Mutating a minibinder against a Dermacoccaceae polyketide cyclase/dehydrase/lipid transport protein

The target was a polyketide cyclase/dehydrase/lipid transport protein from Dermacoccaceae, possibly just one domain of it.

Target sequence: MSPSAGADRWSHAYDPTSKVFRFSSWHLLPGDPDAFYEELHDIEAWPSWWPQVRSVEPIDDRSGYVAIRSFLPITLRLKLVALVDDSVSRTLRASLDGDLTGWSRFVVQPAGEGSLLHYDQEARVTKPGAASRFAGAARPLLVANHRSMMRTGLRALVRRAG

Starting minibinder: MRSAEEEFIDEAQELGDLLFQGVSKAELAARAREFLRRQPPFFTPSQKARLERLISGEEIDPEELNFFLFGLIAAALGVDDPERVARELAR

In silico complex, binder last:
Amino acid sequence: MSPSAGADRWSHAYDPTSKVFRFSSWHLLPGDPDAFYEELHDIEAWPSWWPQVRSVEPIDDRSGYVAIRSFLPITLRLKLVALVDDSVSRTLRASLDGDLTGWSRFVVQPAGEGSLLHYDQEARVTKPGAASRFAGAARPLLVANHRSMMRTGLRALVRRAG
Amino acid sequence: MRSAEEEFIDEAQELGDLLFQGVSKAELAARAREFLRRQPPFFTPSQKARLERLISGEEIDPEELNFFLFGLIAAALGVDDPERVARELAR
Repeated sequence: MSPSAGADRWSHAYDPTSKVFRFSSWHLLPGDPDAFYEELHDIEAWPSWWPQVRSVEPIDDRSGYVAIRSFLPITLRLKLVALVDDSVSRTLRASLDGDLTGWSRFVVQPAGEGSLLHYDQEARVTKPGAASRFAGAARPLLVANHRSMMRTGLRALVRRAG
Repeated sequence: MRSAEEEFIDEAQELGDLLFQGVSKAELAARAREFLRRQPPFFTPSQKARLERLISGEEIDPEELNFFLFGLIAAALGVDDPERVARELAR
């Protein structure tokens, strides 16, 4: 009944008509789901532990600008607006605007002695001049870039709160 | 079940993740040597020599190593001319 070692599951899809990327992943993490939720909830602190999150500039208590850079030679500048922030269900959902347009969501649930984190995202690349490049040869690189960012971030999250 | 190619890509990505974590040069070099040892069928002699050179000095240039790993991942994913693709993405 236990998940296999490595405890991550990844899926992705791309719809060439809408140009929407869908990314969904499940991660078995050692530690308290409330602690993981609280660290993820504090977006202003993300640059201090999540290397690919280069800066966060708050706009108000529910929104801010975020700059993200991983191994791809581009920086994505986003506006995040909190849509769901529910400590009972441990759900964080935000809208994304700017260089990506869409939404993202974290859900953290108890799983045995640890936690199961579900990440979900649907977004289009809306950085000027970039969308056609990710429709073609660079599409697998965007998927790999996102996966790299998540893997590093979740590893750091476990070190902080696990 | 991961294919051998998927495993190679995942391990290259994990090495690149260490660059963003700010690990010591010694730790990064040790991990890169392990990658070379585990994955010899996926390295050309030229790629092996380049990675060995990148990690052999007193300091590792993180931009150069990152771009090298980008090239390995892009090639494994079937992307032609990864330097051109990187320039196009940066525009």

All structures and binding outcomes here came from computer predictions, and none was measured.

1. The first mutant was D17N+A74G+E88Y. In the starting binder, Asp17 hydrogen-bonded to the target's Ser148 and Thr152, Ala74 rested on target Leu141, and Glu88 made a backbone hydrogen bond with target Arg133. The combination was predicted to bind worse, and no reliable docked structure emerged. Glycine removes a packing methyl group and tends to loosen a helix, which may have hurt, but the three effects could not be separated.

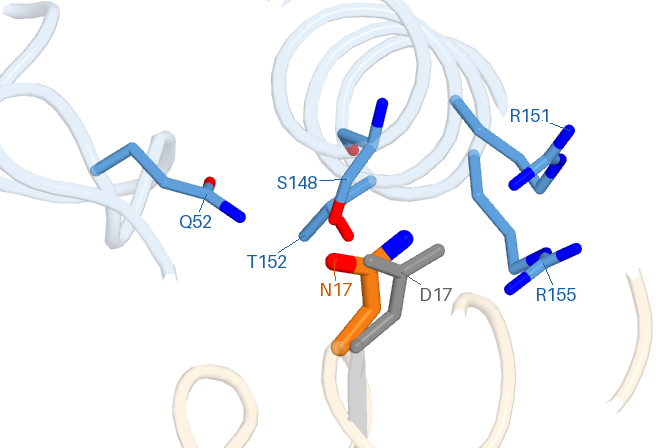
D17N near target Ser148, Arg151 and Thr152, with the old side chain in gray, the new one in orange and target residues in blue. Throughout, dashed lines are the polar contacts of just the one model drawn; the text follows the consensus of the predictions, so the two can differ.

2. A86L+E88M+L89M changed the binder's fifth helix. Ala86 grazed target Pro73, Glu88 had its backbone bond to target Arg133, and Leu89 sat against target Ile74, Phe134 and Ala138. This set was computed to be unfavorable, and its placement was uncertain. Flexible methionine may have fitted that hydrophobic patch less well than branched leucine.

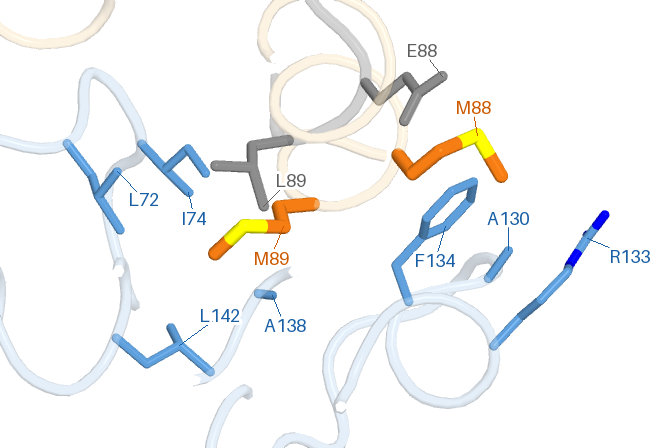
L89M and E88M beside target Ile74, Arg133, Phe134 and Ala138.

3. In D10N+D17Y+V79I, the replaced Asp10 had formed salt bridges with target Arg147 and Arg151. Asp17 had bonded to target Ser148 and Thr152, and Val79 had touched target Leu141. Binding was predicted to be weaker, with no trustworthy model of the complex. Removing two negative charges beside an arginine-rich target helix was one plausible cause, and the bulk of tyrosine another.

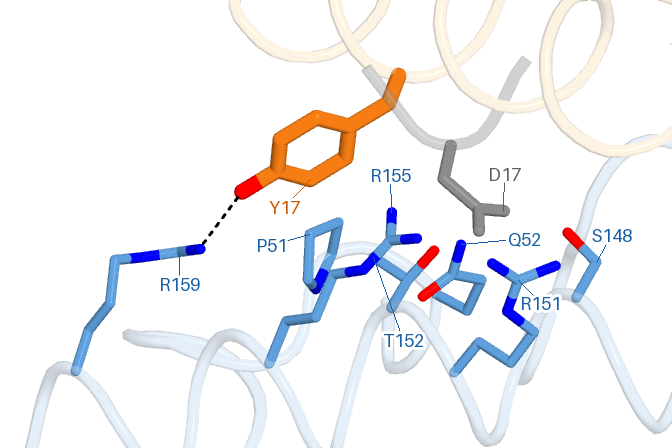
D17Y among target Ser148, Arg151, Thr152 and Arg155.

4. Next came E14Q+N66A. The binder's Glu14 only brushed target Arg151 and Arg155, while Asn66 lay against target Phe71 and hydrogen-bonded to its backbone. The pair was predicted to be harmful and gave no dependable binding mode. Alanine cannot make a side-chain hydrogen bond, so a lost anchor on the target's Phe71 loop was a reasonable suspect.

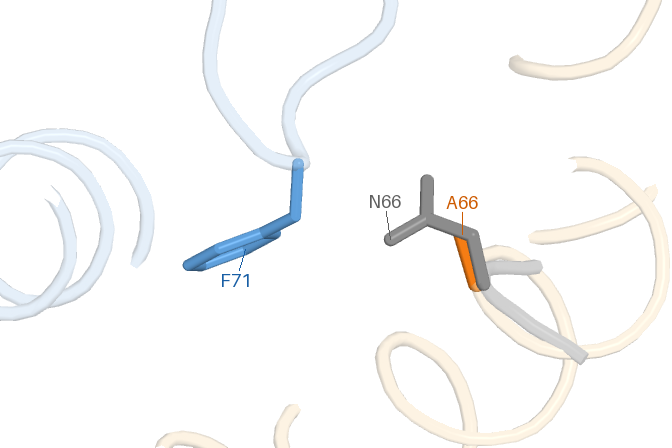
N66A next to target Phe71.

5. Q13M+V85A replaced Gln13, which hydrogen-bonded to the backbone of target Ala144, and Val85, which made slight contact with target Ala138 and Leu141. The mutant was predicted to destabilize the complex, and its position on the target was unresolved. Methionine lacks the amide for that bond and alanine offers less packing surface, so either could have contributed.

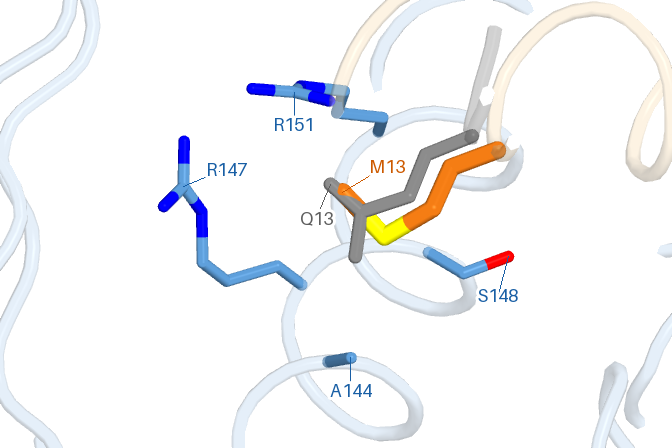
Q13M near target Ala144, Arg147, Ser148 and Arg151.

6. I9T+G16V+L65F altered two positions in the binder's first helix and one in its fourth, none of which had consistent target contact. It was predicted to bind far more tightly and became the parent sequence. Val16 now packed against target Phe71, while Thr9 and Phe65 made no lasting contact. Binder Asp17 gained a salt bridge to target Arg155 and Glu88 packed on target Arg133, though Asp10 lost its bridge to target Arg151. Giving an aromatic ring a compact hydrophobic partner was the likeliest explanation, but G16V was never tested alone.

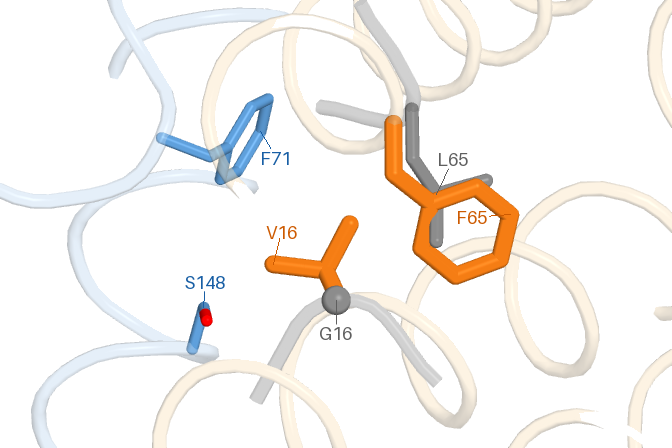
G16V and L65F, shown with target Phe71 and Ser148.

7. Q13E+E14L was built on this parent sequence, where Gln13 lightly touched target Ala144 and Arg151, and Glu14 formed a salt bridge with target Arg155. The result was computed to be strongly unfavorable, without a credible docked arrangement. Leucine could not keep the salt bridge, and moving the negative charge one position along apparently did not compensate.

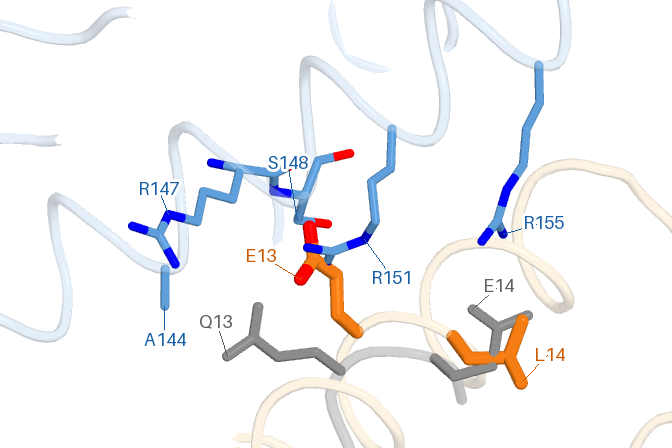
Q13E and E14L facing target Ala144, Arg151 and Arg155.

8. Q13E+E88W again replaced the lightly engaged Gln13, along with Glu88, which packed on target Arg133 and paired with its charge. This mutant was predicted to bind much worse and could not be placed reliably. Tryptophan gave up the salt bridge and added bulk, although Q13E, shared with the previous mutant, could also have been responsible.

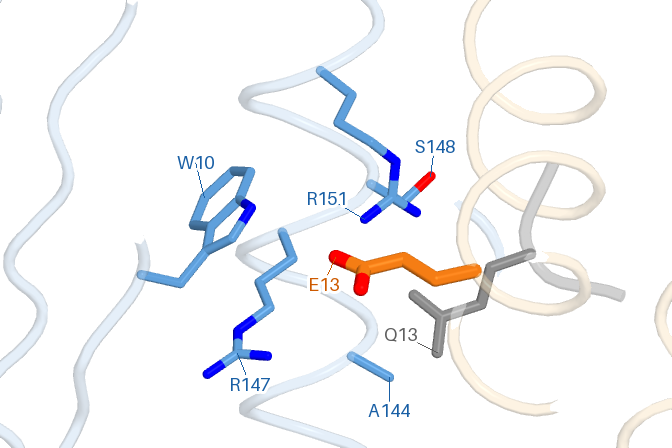
Q13E with target Ala144, Arg147, Ser148 and Arg151.

9. Q13R+F70L+A86V included a central binder residue, Phe70, which packed against target Phe71, Leu72, Pro73 and Leu141. Gln13 had marginal contacts with target Ala144 and Arg151, as did Ala86 with target Pro73. The mutations were predicted to be very harmful, and no convincing complex formed in the model. Leucine probably covered the hydrophobic patch less fully than the ring, and Arg13 brought positive charge toward the target's arginines.

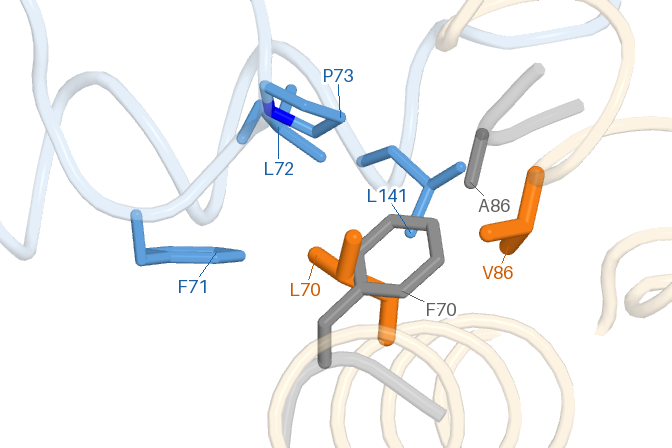
F70L and A86V beside target Phe71, Leu72, Pro73 and Leu141.

10. F20H+V85L changed Phe20, which lay on target Pro51, Gln52, Ser70 and Phe71, and Val85, which just reached target Ala138 and Leu141. The pair was predicted to be helpful and was carried into the parent sequence. His20 kept the packing on target Ser70 and Phe71 and hydrogen-bonded to target Gln52, while Leu85 reached target Arg133. A polar ring may have suited this partly polar edge, and leucine's extra length may have added useful packing.

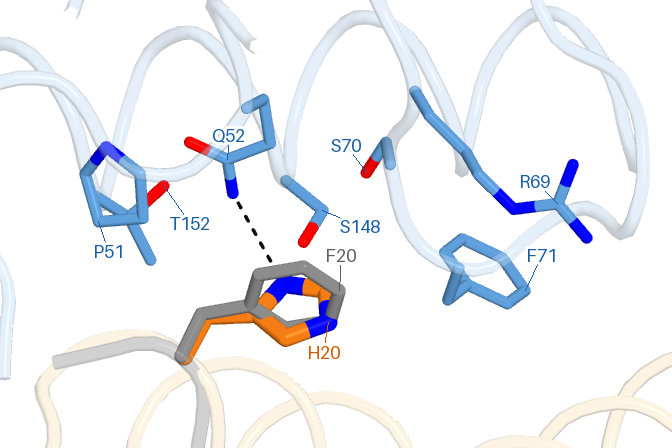
F20H among target Pro51, Gln52, Ser70 and Phe71.

11. F70L+L85R exchanged Phe70, then packed on target Phe71, Leu72 and Pro73, and Leu85, which leaned on target Arg133. Predicted binding was much weaker, and the docking was uncertain. Both mutants containing F70L had now fared badly, suggesting that the ring mattered, but Arg85 could also have been repelled by the target's Arg133.

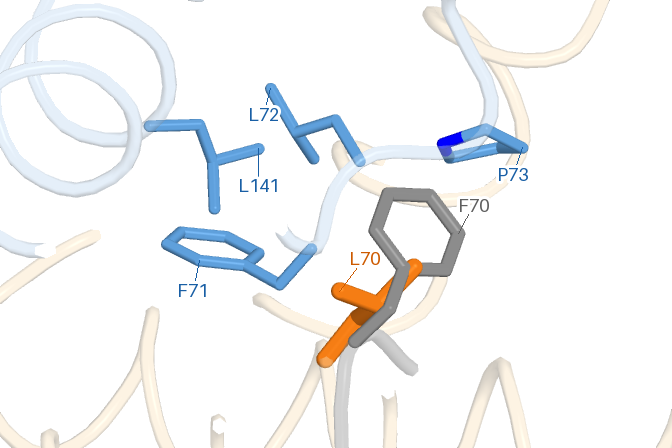
F70L against target Phe71, Leu72, Pro73 and Leu141.

12. In V16Y+R91N, the outgoing Val16 had packed on target Phe71, and the terminal Arg91 had scarcely met target Lys127. The mutant was predicted to destabilize the complex severely. Tyr16 contacted target Ser70 and Phe71, and Asn91 had no persistent partner. Binder Glu6 gained a salt bridge to target Arg147, and Gln13 packed on target Ser148. However, Gln13 lost a hydrogen bond to target Arg151, and Asp17 lost its links to target Ser148 and Arg151. The large ring probably nudged the first helix away from these polar partners.

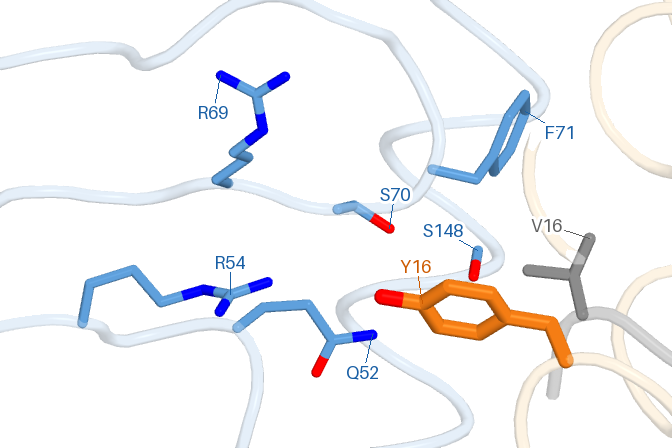
V16Y near target Gln52, Ser70, Phe71 and Ser148.

13. Q13G+E88K removed two side chains with polar contacts: Gln13, hydrogen-bonded to target Arg151, and Glu88, salt-bridged to target Arg133. This was computed to be highly unfavorable. The binder shifted, leaving Gly13 barely in reach of target Phe71 and Lys88 barely in reach of target Arg133. Asp17 lost its bonds to target Ser148, Arg151 and Arg155, while Thr9 met target Phe71 and Asp10 paired with target Arg151. A glycine within the helix and a charge reversal beside an arginine were both plausible liabilities.

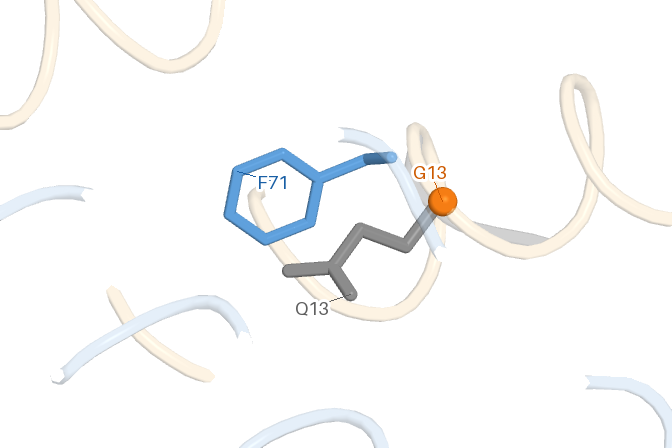
Q13G and target Phe71, with the earlier binder overlaid on the mutant's pose.

14. D17N+T44S changed Asp17, which hydrogen-bonded to target Ser148, packed on Thr152 and formed salt bridges with Arg151 and Arg155. The binder's Thr44 sat in a loop without regular target contact. The mutant was predicted to bind better and became the parent sequence. The binder repositioned, with Asn17 on target Pro51, Arg2 and Glu6 against target Arg151, and Ser44 still without a steady partner. The bonds from Gln13, Glu14 and His20 to target Arg151, Arg155 and Gln52, respectively, disappeared. Neutralizing position 17 may have let the helix settle differently, though the contacts did not clearly explain the gain. D17N had also been in the first mutant, so its effect may have depended on the accompanying sequence.

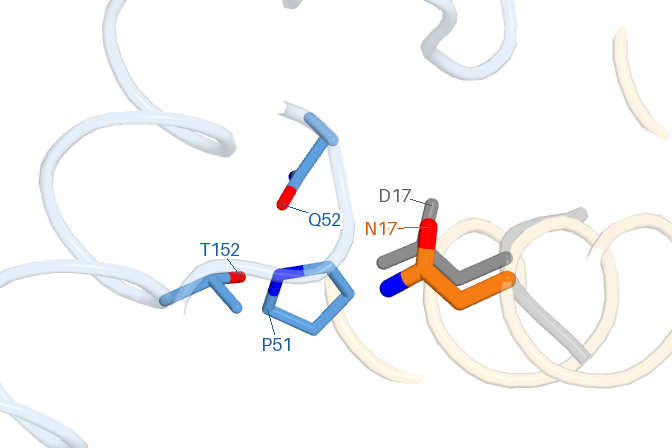
D17N with target Pro51, Gln52 and Thr152, with the earlier binder overlaid on the mutant's pose.

15. E6V+T9V+D10Y made the start of the first helix more hydrophobic. Glu6 and Asp10 had both packed on and salt-bridged to target Arg151, Asp10 had also bonded to target Ser148, and Thr9 had touched target Phe71. The set was predicted to bind more weakly. Val6 packed on target Arg147, and Val9 on target Phe71 and Ala144. Tyr10 lay across target Arg151, Thr152 and Arg155, hydrogen-bonding to the last. Binder Glu7 picked up a salt bridge to target Arg151, while Arg2 lost contact with it. The added packing apparently did not repay the loss of the two original charge pairs.

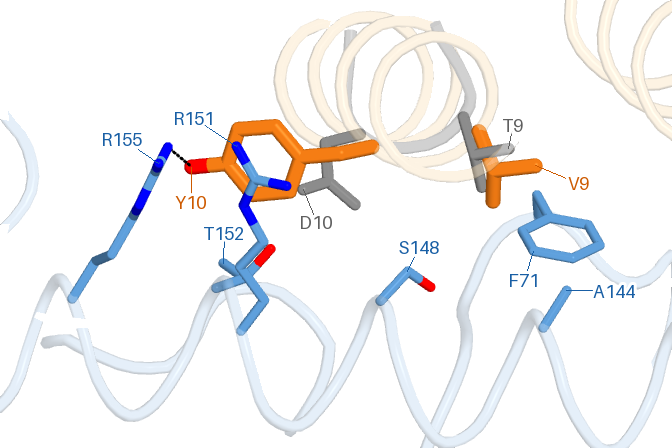
D10Y and T9V near target Phe71, Ala144, Arg151, Thr152 and Arg155.

The best design was mutant 14, carrying I9T+G16V+D17N+F20H+T44S+L65F+V85L. It was predicted to bind far better than the start, with a confidently modelled interface.

Final sequence: MRSAEEEFTDEAQELVNLLHQGVSKAELAARAREFLRRQPPFFSPSQKARLERLISGEEIDPEEFNFFLFGLIAAALGVDDPERLARELAR

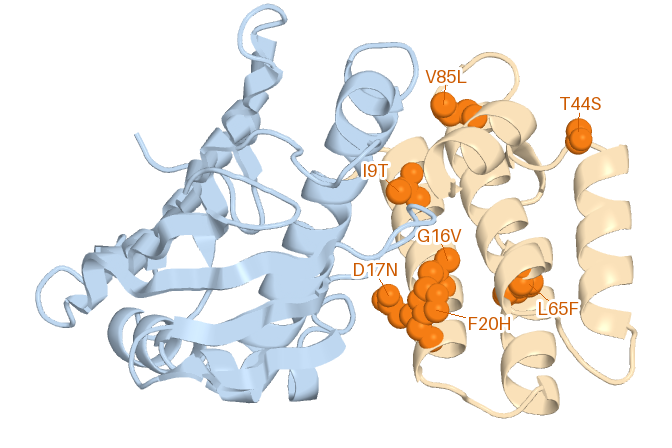
The final complex, with the target in pale blue, the binder in pale orange and side chains that differ from the start as orange spheres.

Overall, the predictions favored close packing around the target's Phe71–Pro73 loop. Binder Thr9, Gln13, Val16, Phe70 and Ile73 surrounded target Phe71, and the amide-bearing Gln13 and Asn66 hydrogen-bonded to its backbone. Designs did best with compact valine at 16 and an aromatic ring at 70. Binder Ala74, Leu77 and Val79 covered target Leu141, while Leu85 and Leu89 extended the hydrophobic surface to target Ala138.

Around that core, the models favored acidic residues at binder positions 6 and 10 facing target Arg151, and polar Asn17 and His20 near target Pro51 and Arg69, respectively. They argued against tyrosine at 16, leucine at 70, new glycines in the interface helices and added positive charge near the target's arginines. Every mutant that replaced Gln13 or Glu88 was also predicted to bind worse. Since all mutations were made in combination, these preferences remained inferences about the individual positions.